A binder at this site on the NusB/RsmB/TIM44 domain-containing protein from Archaea had to cover exposed aromatic and aliphatic side chains on helices while accommodating neighboring loops with basic residues and polar backbone groups. All structures and effects on binding were computed, and none was checked by experiment.

Target sequence: MNDEDLVRILTNAGLAQFGDSLLNFAYSIALTETTGRPRGTKVQDKILADAAARAGLRKRLPRRVGRGDVANSLEALLGHVWLQKMITLEEIVSCLRLESPDHSKNFSILAEVALSKLRKQS

Starting minibinder, 78 residues: DEELEEEIEKLEAEAEELRRRAEEGEDPEEIRREIRKIMRRIMEEVDKISSSKDREDVYRLFGVFNRLLKILEKLLRQ

In silico complex, binder last:
């Protein structure tokens, strides 16, 4: 996958909207399984934006994007790779079940997995 | 897809019946085991969805999962 195609994915609002739902769902499953408690929660933009930055997505975005746009890029990435059948919901949940006090790190690992899947399809 | 629609309807019905069983005081451990089984089936069905145009079915499956979370919340608030 070339840089133009990646930027198109990362800035796609429809993919971000779907990916937002997908990631909140996967995160809720992971927390529920790990803690035994119901955790239907939205992932904070700060966590997603930090993870996206750690995975190098911010460098691929237009210069004048806000934190919400950076967070959206991670959501769009995961939405895309799931819709293309490059990653399963089970794999996403597994990445998020990692016992790390730094939730942003777990999401950054997930972003790196998604990016790796895109390179193999090229 | 008619097969997917049937499975979603079945999952919706099972979640509602499980809610009733929980309301009637059935063993919390059995309710939790059934919830786990339905959660796995939801994940399997979501991963079977092959068309990006069937996002509505994905959202319905997310809805079933949210109903299961409400049941778990009730069990933990005892």
């Amino acid at each position: 996958m070339n840089d133009e195609d990646l930027v198109r994915i990362l800035t796609n609002a429809g993919l971000a909207q779907f990916g937002d739902s997908l990631l909140n769902f996967a995160y809720s499953i992971a927390l529920t399984e790990t803690t035994g408690r119901p955790r239907g929660t939205k992932v904070q933009d700060k966590i997603l934006a930090d993870a996206a930055a750690r995975a190098g997505l911010r460098k691929r975005l237009p210069r004048r994007v806000g934190r919400g746009d950076v967070a959206n890029s991670l959501e769009a990435l995961l939405g895309h790779v799931w819709l293309q059948k490059m990653i399963t919901l089970e794999e996403i949940v597994s990445c998020l079940r990692l016992e790390s006090p730094d939730h942003s790190k777990n999401f950054s690992i997930l972003a790196e997995v998604a990016l790796s899947k895109l390179r193999k399809q090229s | 897809d008619e097969e997917l629609e049937e499975e979603i309807e079945k999952l919706e019905a099972e979640a509602e019946e499980l809610r009733r069983r929980a309301e009637e005081g059935e063993d919390p451990e059995e309710i939790r085991r059934e919830i786990r089984k339905i959660m796995r089936r939801i994940m399997e069905e979501v991963d079977k969805i092959s068309s990006s145009k069937d996002r509505e079915d994905v959202y319905r499956l997310f809805g079933v999962f949210n109903r299961l979370l409400k049941i778990l919340e009730k069990l933990l608030r005892q």

Binder helix 2 initially met target I29, W82 and L89, while helix 3 ran from target F18 past F25 to the loop around P38. This design was the first incumbent, the best design so far, on which each variant was built and against which it was compared.

The F62Y variant's predicted grip on the target was looser than before. Binder F62, on helix 3, had packed against target S21, L22 and F25. The variant could not be placed reliably, but the added hydroxyl may have been costly to bury in this largely nonpolar patch.

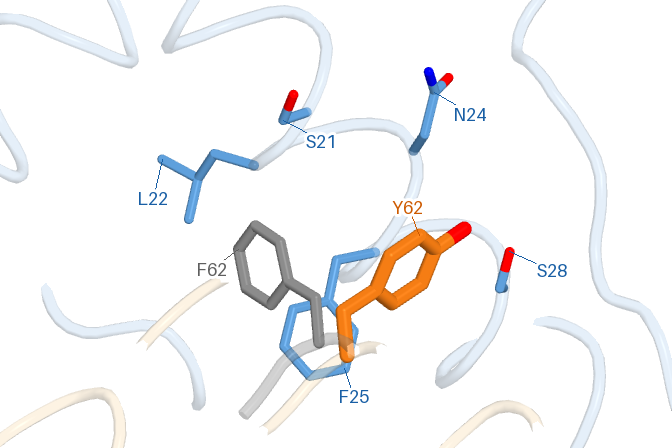
F62Y near target S21, L22, N24, F25 and S28, with the old side chain gray, the new one orange and target residues blue. Only one of the repeated predictions is pictured each time, with dashes for its possible hydrogen bonds; the text goes by what most predictions agree on, which may be fewer bonds.

With F62L in place, the binder was predicted to underperform the incumbent, and its position was uncertain. Leucine is nonpolar but smaller and not flat. Taken with tyrosine, this suggested that target S21, L22 and F25 suited a plain aromatic ring.

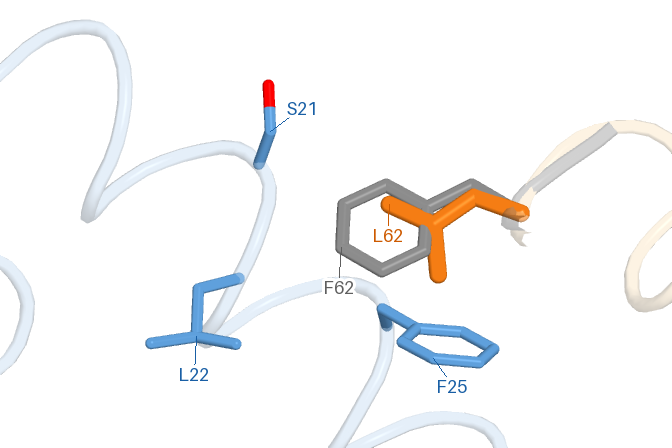
F62L overlaid on the earlier pose, beside target S21, L22 and F25.

The binder bearing L72R performed about like the incumbent in the predictions. The helix 3 leucine had rested on target P38, whereas arginine only grazed target T32. Binder V46 gained target F25, but binder D47 lost its hydrogen bond to target W82. These changes may have offset one another, and the substitution was not retained.

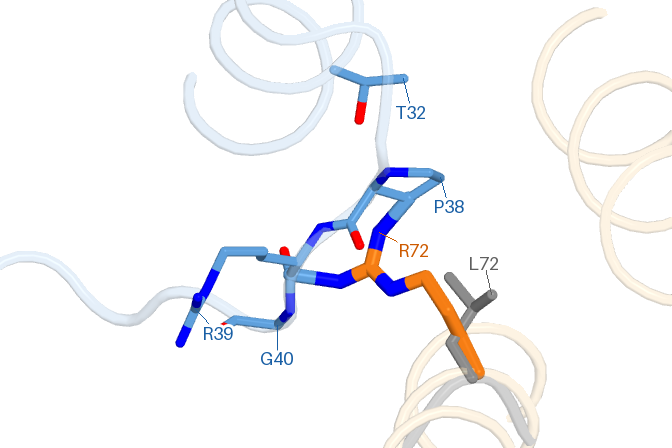
L72R in the new pose, near target T32, P38, R39 and G40.

Under D47I/K48Q, both on helix 2, predicted affinity moved downward. Binder D47 had hydrogen-bonded to target W82 and the L89 backbone, which isoleucine's side chain cannot do, while binder K48 had no persistent contact. Losing those bonds was a plausible cause, although no dependable pose emerged and the substitutions were not separated.

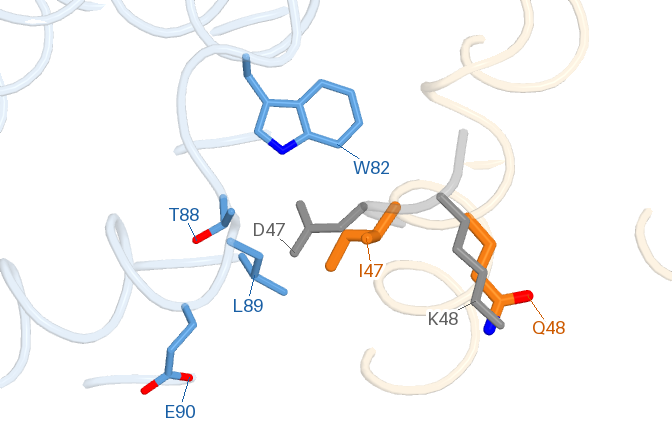
D47I/K48Q near target W82, T88, L89 and E90.

With L72A, the complex was expected to form far more readily. Alanine still touched target P38. Binder R32 and I35 now reached that proline too, and binder R36 reached target T32, although binder L76 left P38. The smaller side chain probably let the loop settle against more of the binder. This variant became the incumbent.

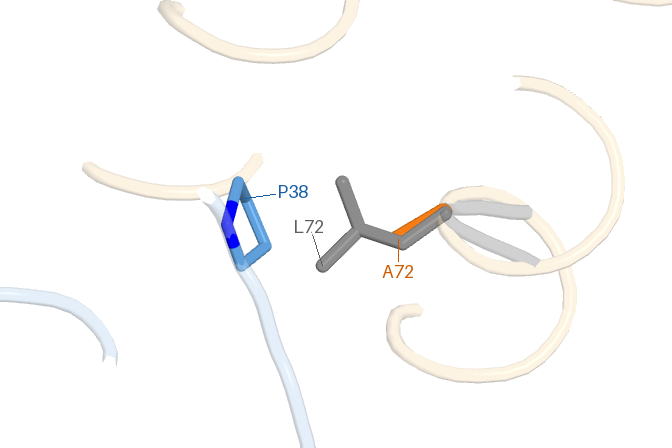
L72A in the new pose, beside target P38.

Predicted binding after F65A/A72K was much weaker. On helix 3, binder F65 had covered target F25 and S28, and A72 had touched target P38. Removing the ring likely sacrificed nonpolar packing, while lysine brought bulk and positive charge toward a basic loop. No reliable arrangement was found, and arginine's earlier tolerance at position 72 cautioned against blaming charge alone.

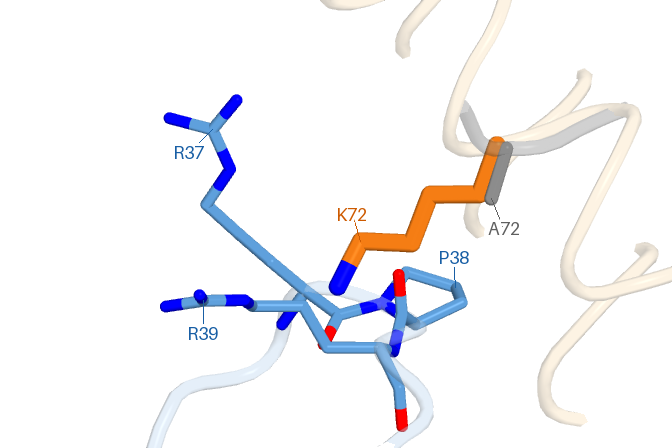
A72K overlaid on the earlier pose, near target R37, P38 and R39.

The R40I/S50V variant's modeled grip was far looser than the incumbent's. On helix 2, binder R40 had formed salt bridges with target E33 and E90, despite nearby target R97, and binder S50 had brushed target K85. Isoleucine cannot pair with those carboxylates, but with the pose unresolved, neither substitution could be singled out.

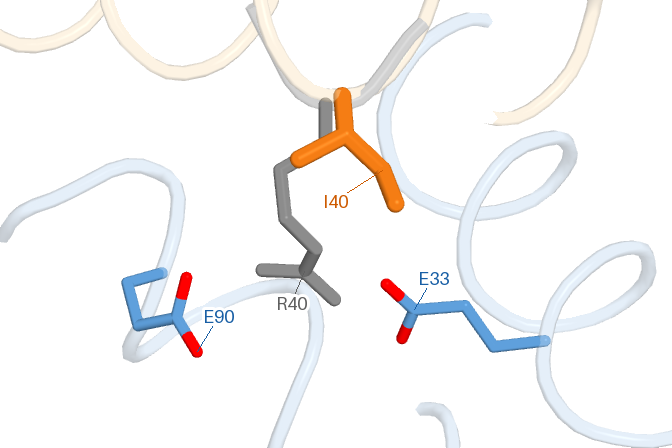
R40I overlaid on the earlier pose, near target E33 and E90.

With F62K/F65I in place, the binder was predicted to fall far short of the incumbent. Both rings that had flanked target F25 were gone, and one was replaced by a charge facing target L22. The model gave no trustworthy placement, but the outcome was consistent with a preference for phenylalanine at these positions.

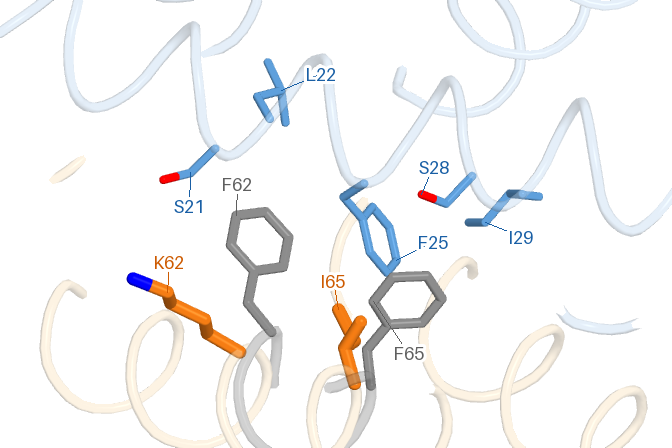
F62K/F65I overlaid on the earlier pose, near target S21, L22, F25, S28 and I29.

The binder bearing V58A outperformed the incumbent in the predictions and replaced it. On helix 3, alanine kept valine's contacts with target F18 and W82. Binder V46, I49 and Y59 gained packing on target F25, W82 and S21, respectively, while binder R32 and R36 lost packing and R40 lost its salt bridge to target E33. Trimming the side chain may have allowed a closer fit around the target's aromatic rings.

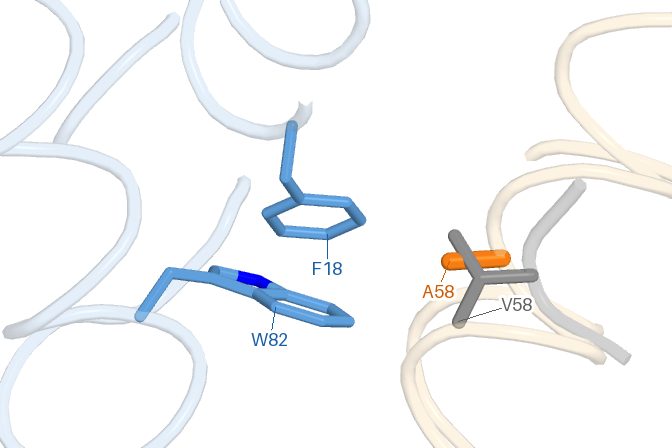
V58A beside target F18 and W82.

Under D47A/L69I, computed affinity moved upward, and both substitutions were carried forward. By this stage binder D47 only skimmed target L89, so alanine, which made no lasting contact, gave up little. On helix 3, I69 kept leucine's packing on target R39 and G40 but left P38. The contacts did not explain the gain.

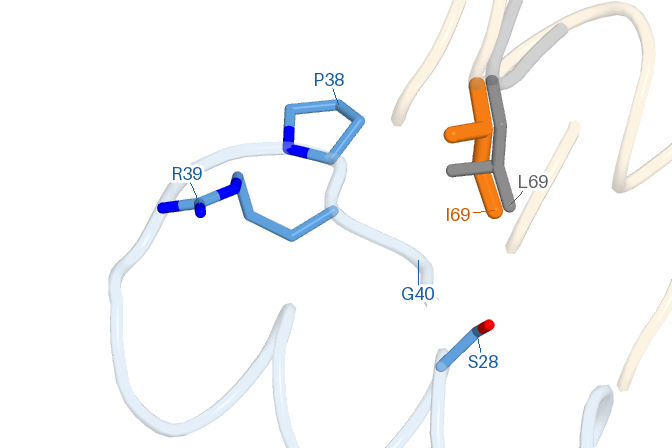
L69I near target S28, P38, R39 and G40.

With S50Q/Y59T, the complex was expected to form less readily. Binder Q50 made a backbone hydrogen bond to target K85, but binder D54 lost its salt bridge to that lysine. On helix 3, Y59 had packed on target F18 and S21 and hydrogen-bonded to the F18 backbone, whereas the shorter threonine scarcely reached F18. Either loss could have contributed.

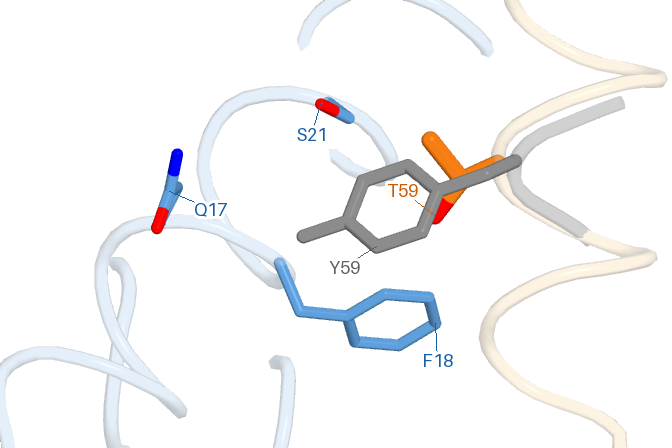
Y59T near target Q17, F18 and S21.

Modeled binding after I69Q was much weaker. Glutamine kept the packing on target R39 and G40 and added a hydrogen bond to target S28, so lost contacts did not account for the decline. That bond may not have repaid the cost of stripping water from the amide.

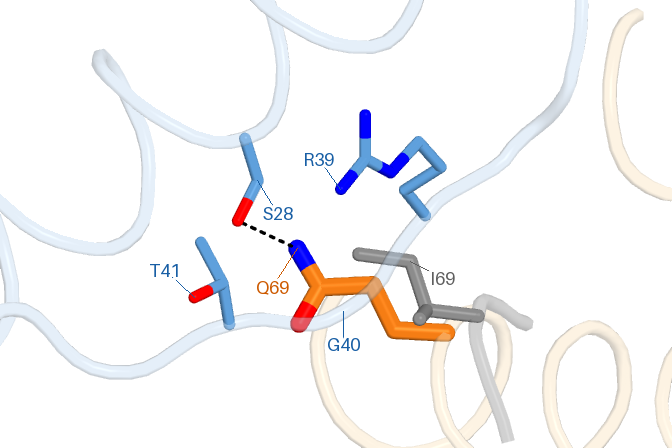
I69Q near target S28, R39, G40 and T41.

The I42L/M43I variant's predicted grip was looser than before. These helix 2 positions still touched target F25 and I29, respectively. Binder M39 gained target T32, but binder R55 lost target L83 and binder F65 lost target I29. The altered side-chain branching may have disturbed the neighboring packing.

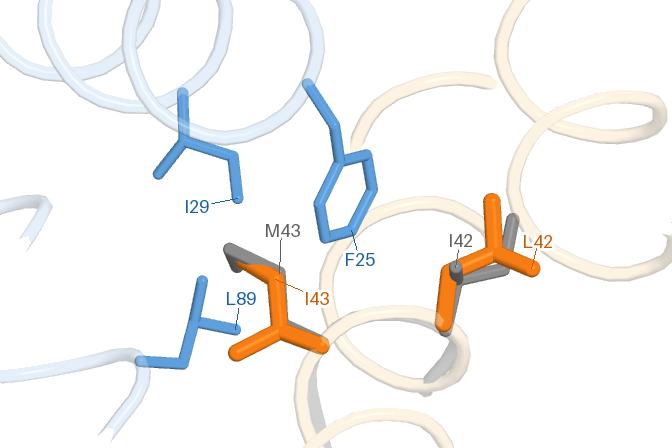
I42L/M43I near target F25, I29 and L89.

With S50D/I69L in place, the binder was predicted to roughly match the incumbent. Binder D50 formed a salt bridge with target K85, while binder D54 lost its own and I49 lost a backbone hydrogen bond there. Binder L69 traded target G40 for P38. Contacts seemed to have been exchanged without net benefit, and the incumbent stayed.

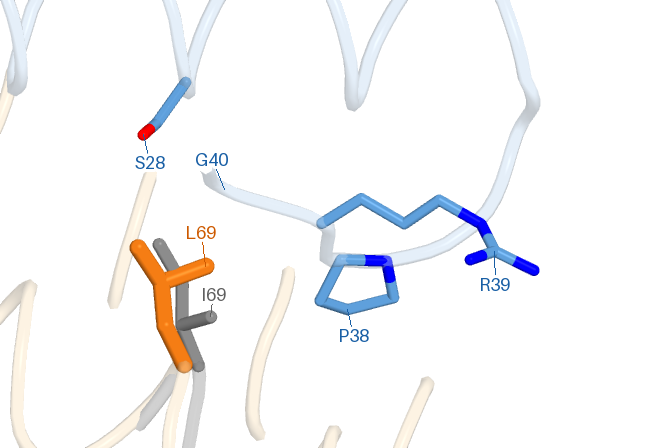
I69L near target S28, P38, R39 and G40.

The binder bearing S50E/I69A outperformed the incumbent in the predictions and took its place. Where serine had only brushed target K85, binder E50 packed on target W82, T88 and L89 and hydrogen-bonded to W82 and the L89 backbone, the bonds originally made by binder D47. Binder A69 touched only target G40, and binder R55 engaged target W82, although some helix 2 packing was lost. Glutamate's length and charge plausibly suited these hydrogen-bond donors, but its effect was not isolated from alanine's.

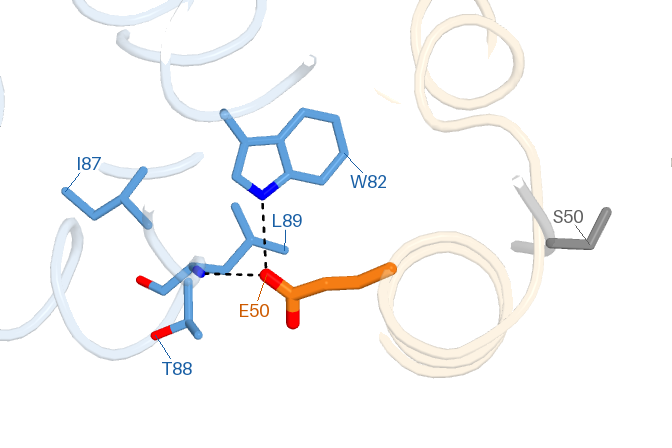
S50E in the new pose, near target W82, I87, T88 and L89.

Under M43F/R55F, predicted affinity moved sharply downward. Binder F43 kept target I29 but exchanged F25 for L89. On helix 3, R55 had hydrogen-bonded to the backbone of target W82 and I87, whereas phenylalanine packed on target F18. The pose shifted, and binder E50 lost its bond to target W82. Disruption of this polar network probably outweighed the new packing elsewhere, though either substitution could have driven the shift.

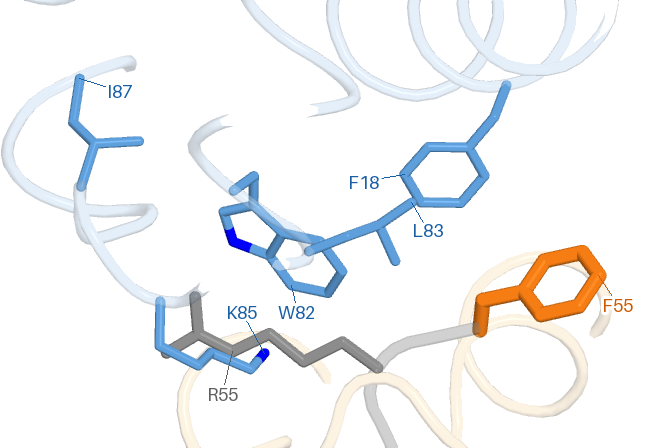
R55F near target F18, W82, L83, K85 and I87.

The best design overall carried D47A/S50E/V58A/L69A/L72A. It had a confidently modeled interface and was predicted to bind far better than the starting design.

Final sequence: DEELEEEIEKLEAEAEELRRRAEEGEDPEEIRREIRKIMRRIMEEVAKIESSKDREDAYRLFGVFNRLAKIAEKLLRQ

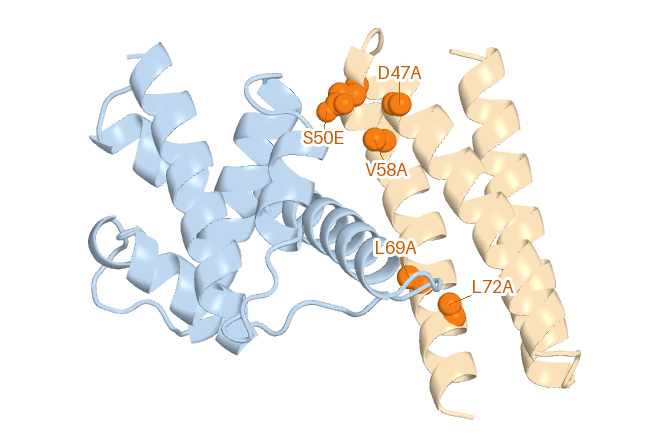
The final complex, with the target pale blue, the binder pale orange and side chains differing from the start as orange spheres.

The predictions favored a nonpolar center, with binder F62 and F65 over target L22, F25 and I29, supported by binder M43 and V46. At one end, binder E50 and R55 supplied long, charged side chains that hydrogen-bonded around target W82 through L89, and binder Y59 engaged target Q17, F18 and S21. At the other, binder E73 paired with target R39. Alanine was favored at binder position 58, against target W82, and at position 72, against target P38. It also suited position 69, beside target G40, though that evidence came from a paired substitution. The predictions argued against tyrosine or leucine at binder position 62 and glutamine at 69 and, less directly, against replacing binder F65, Y59 or R55.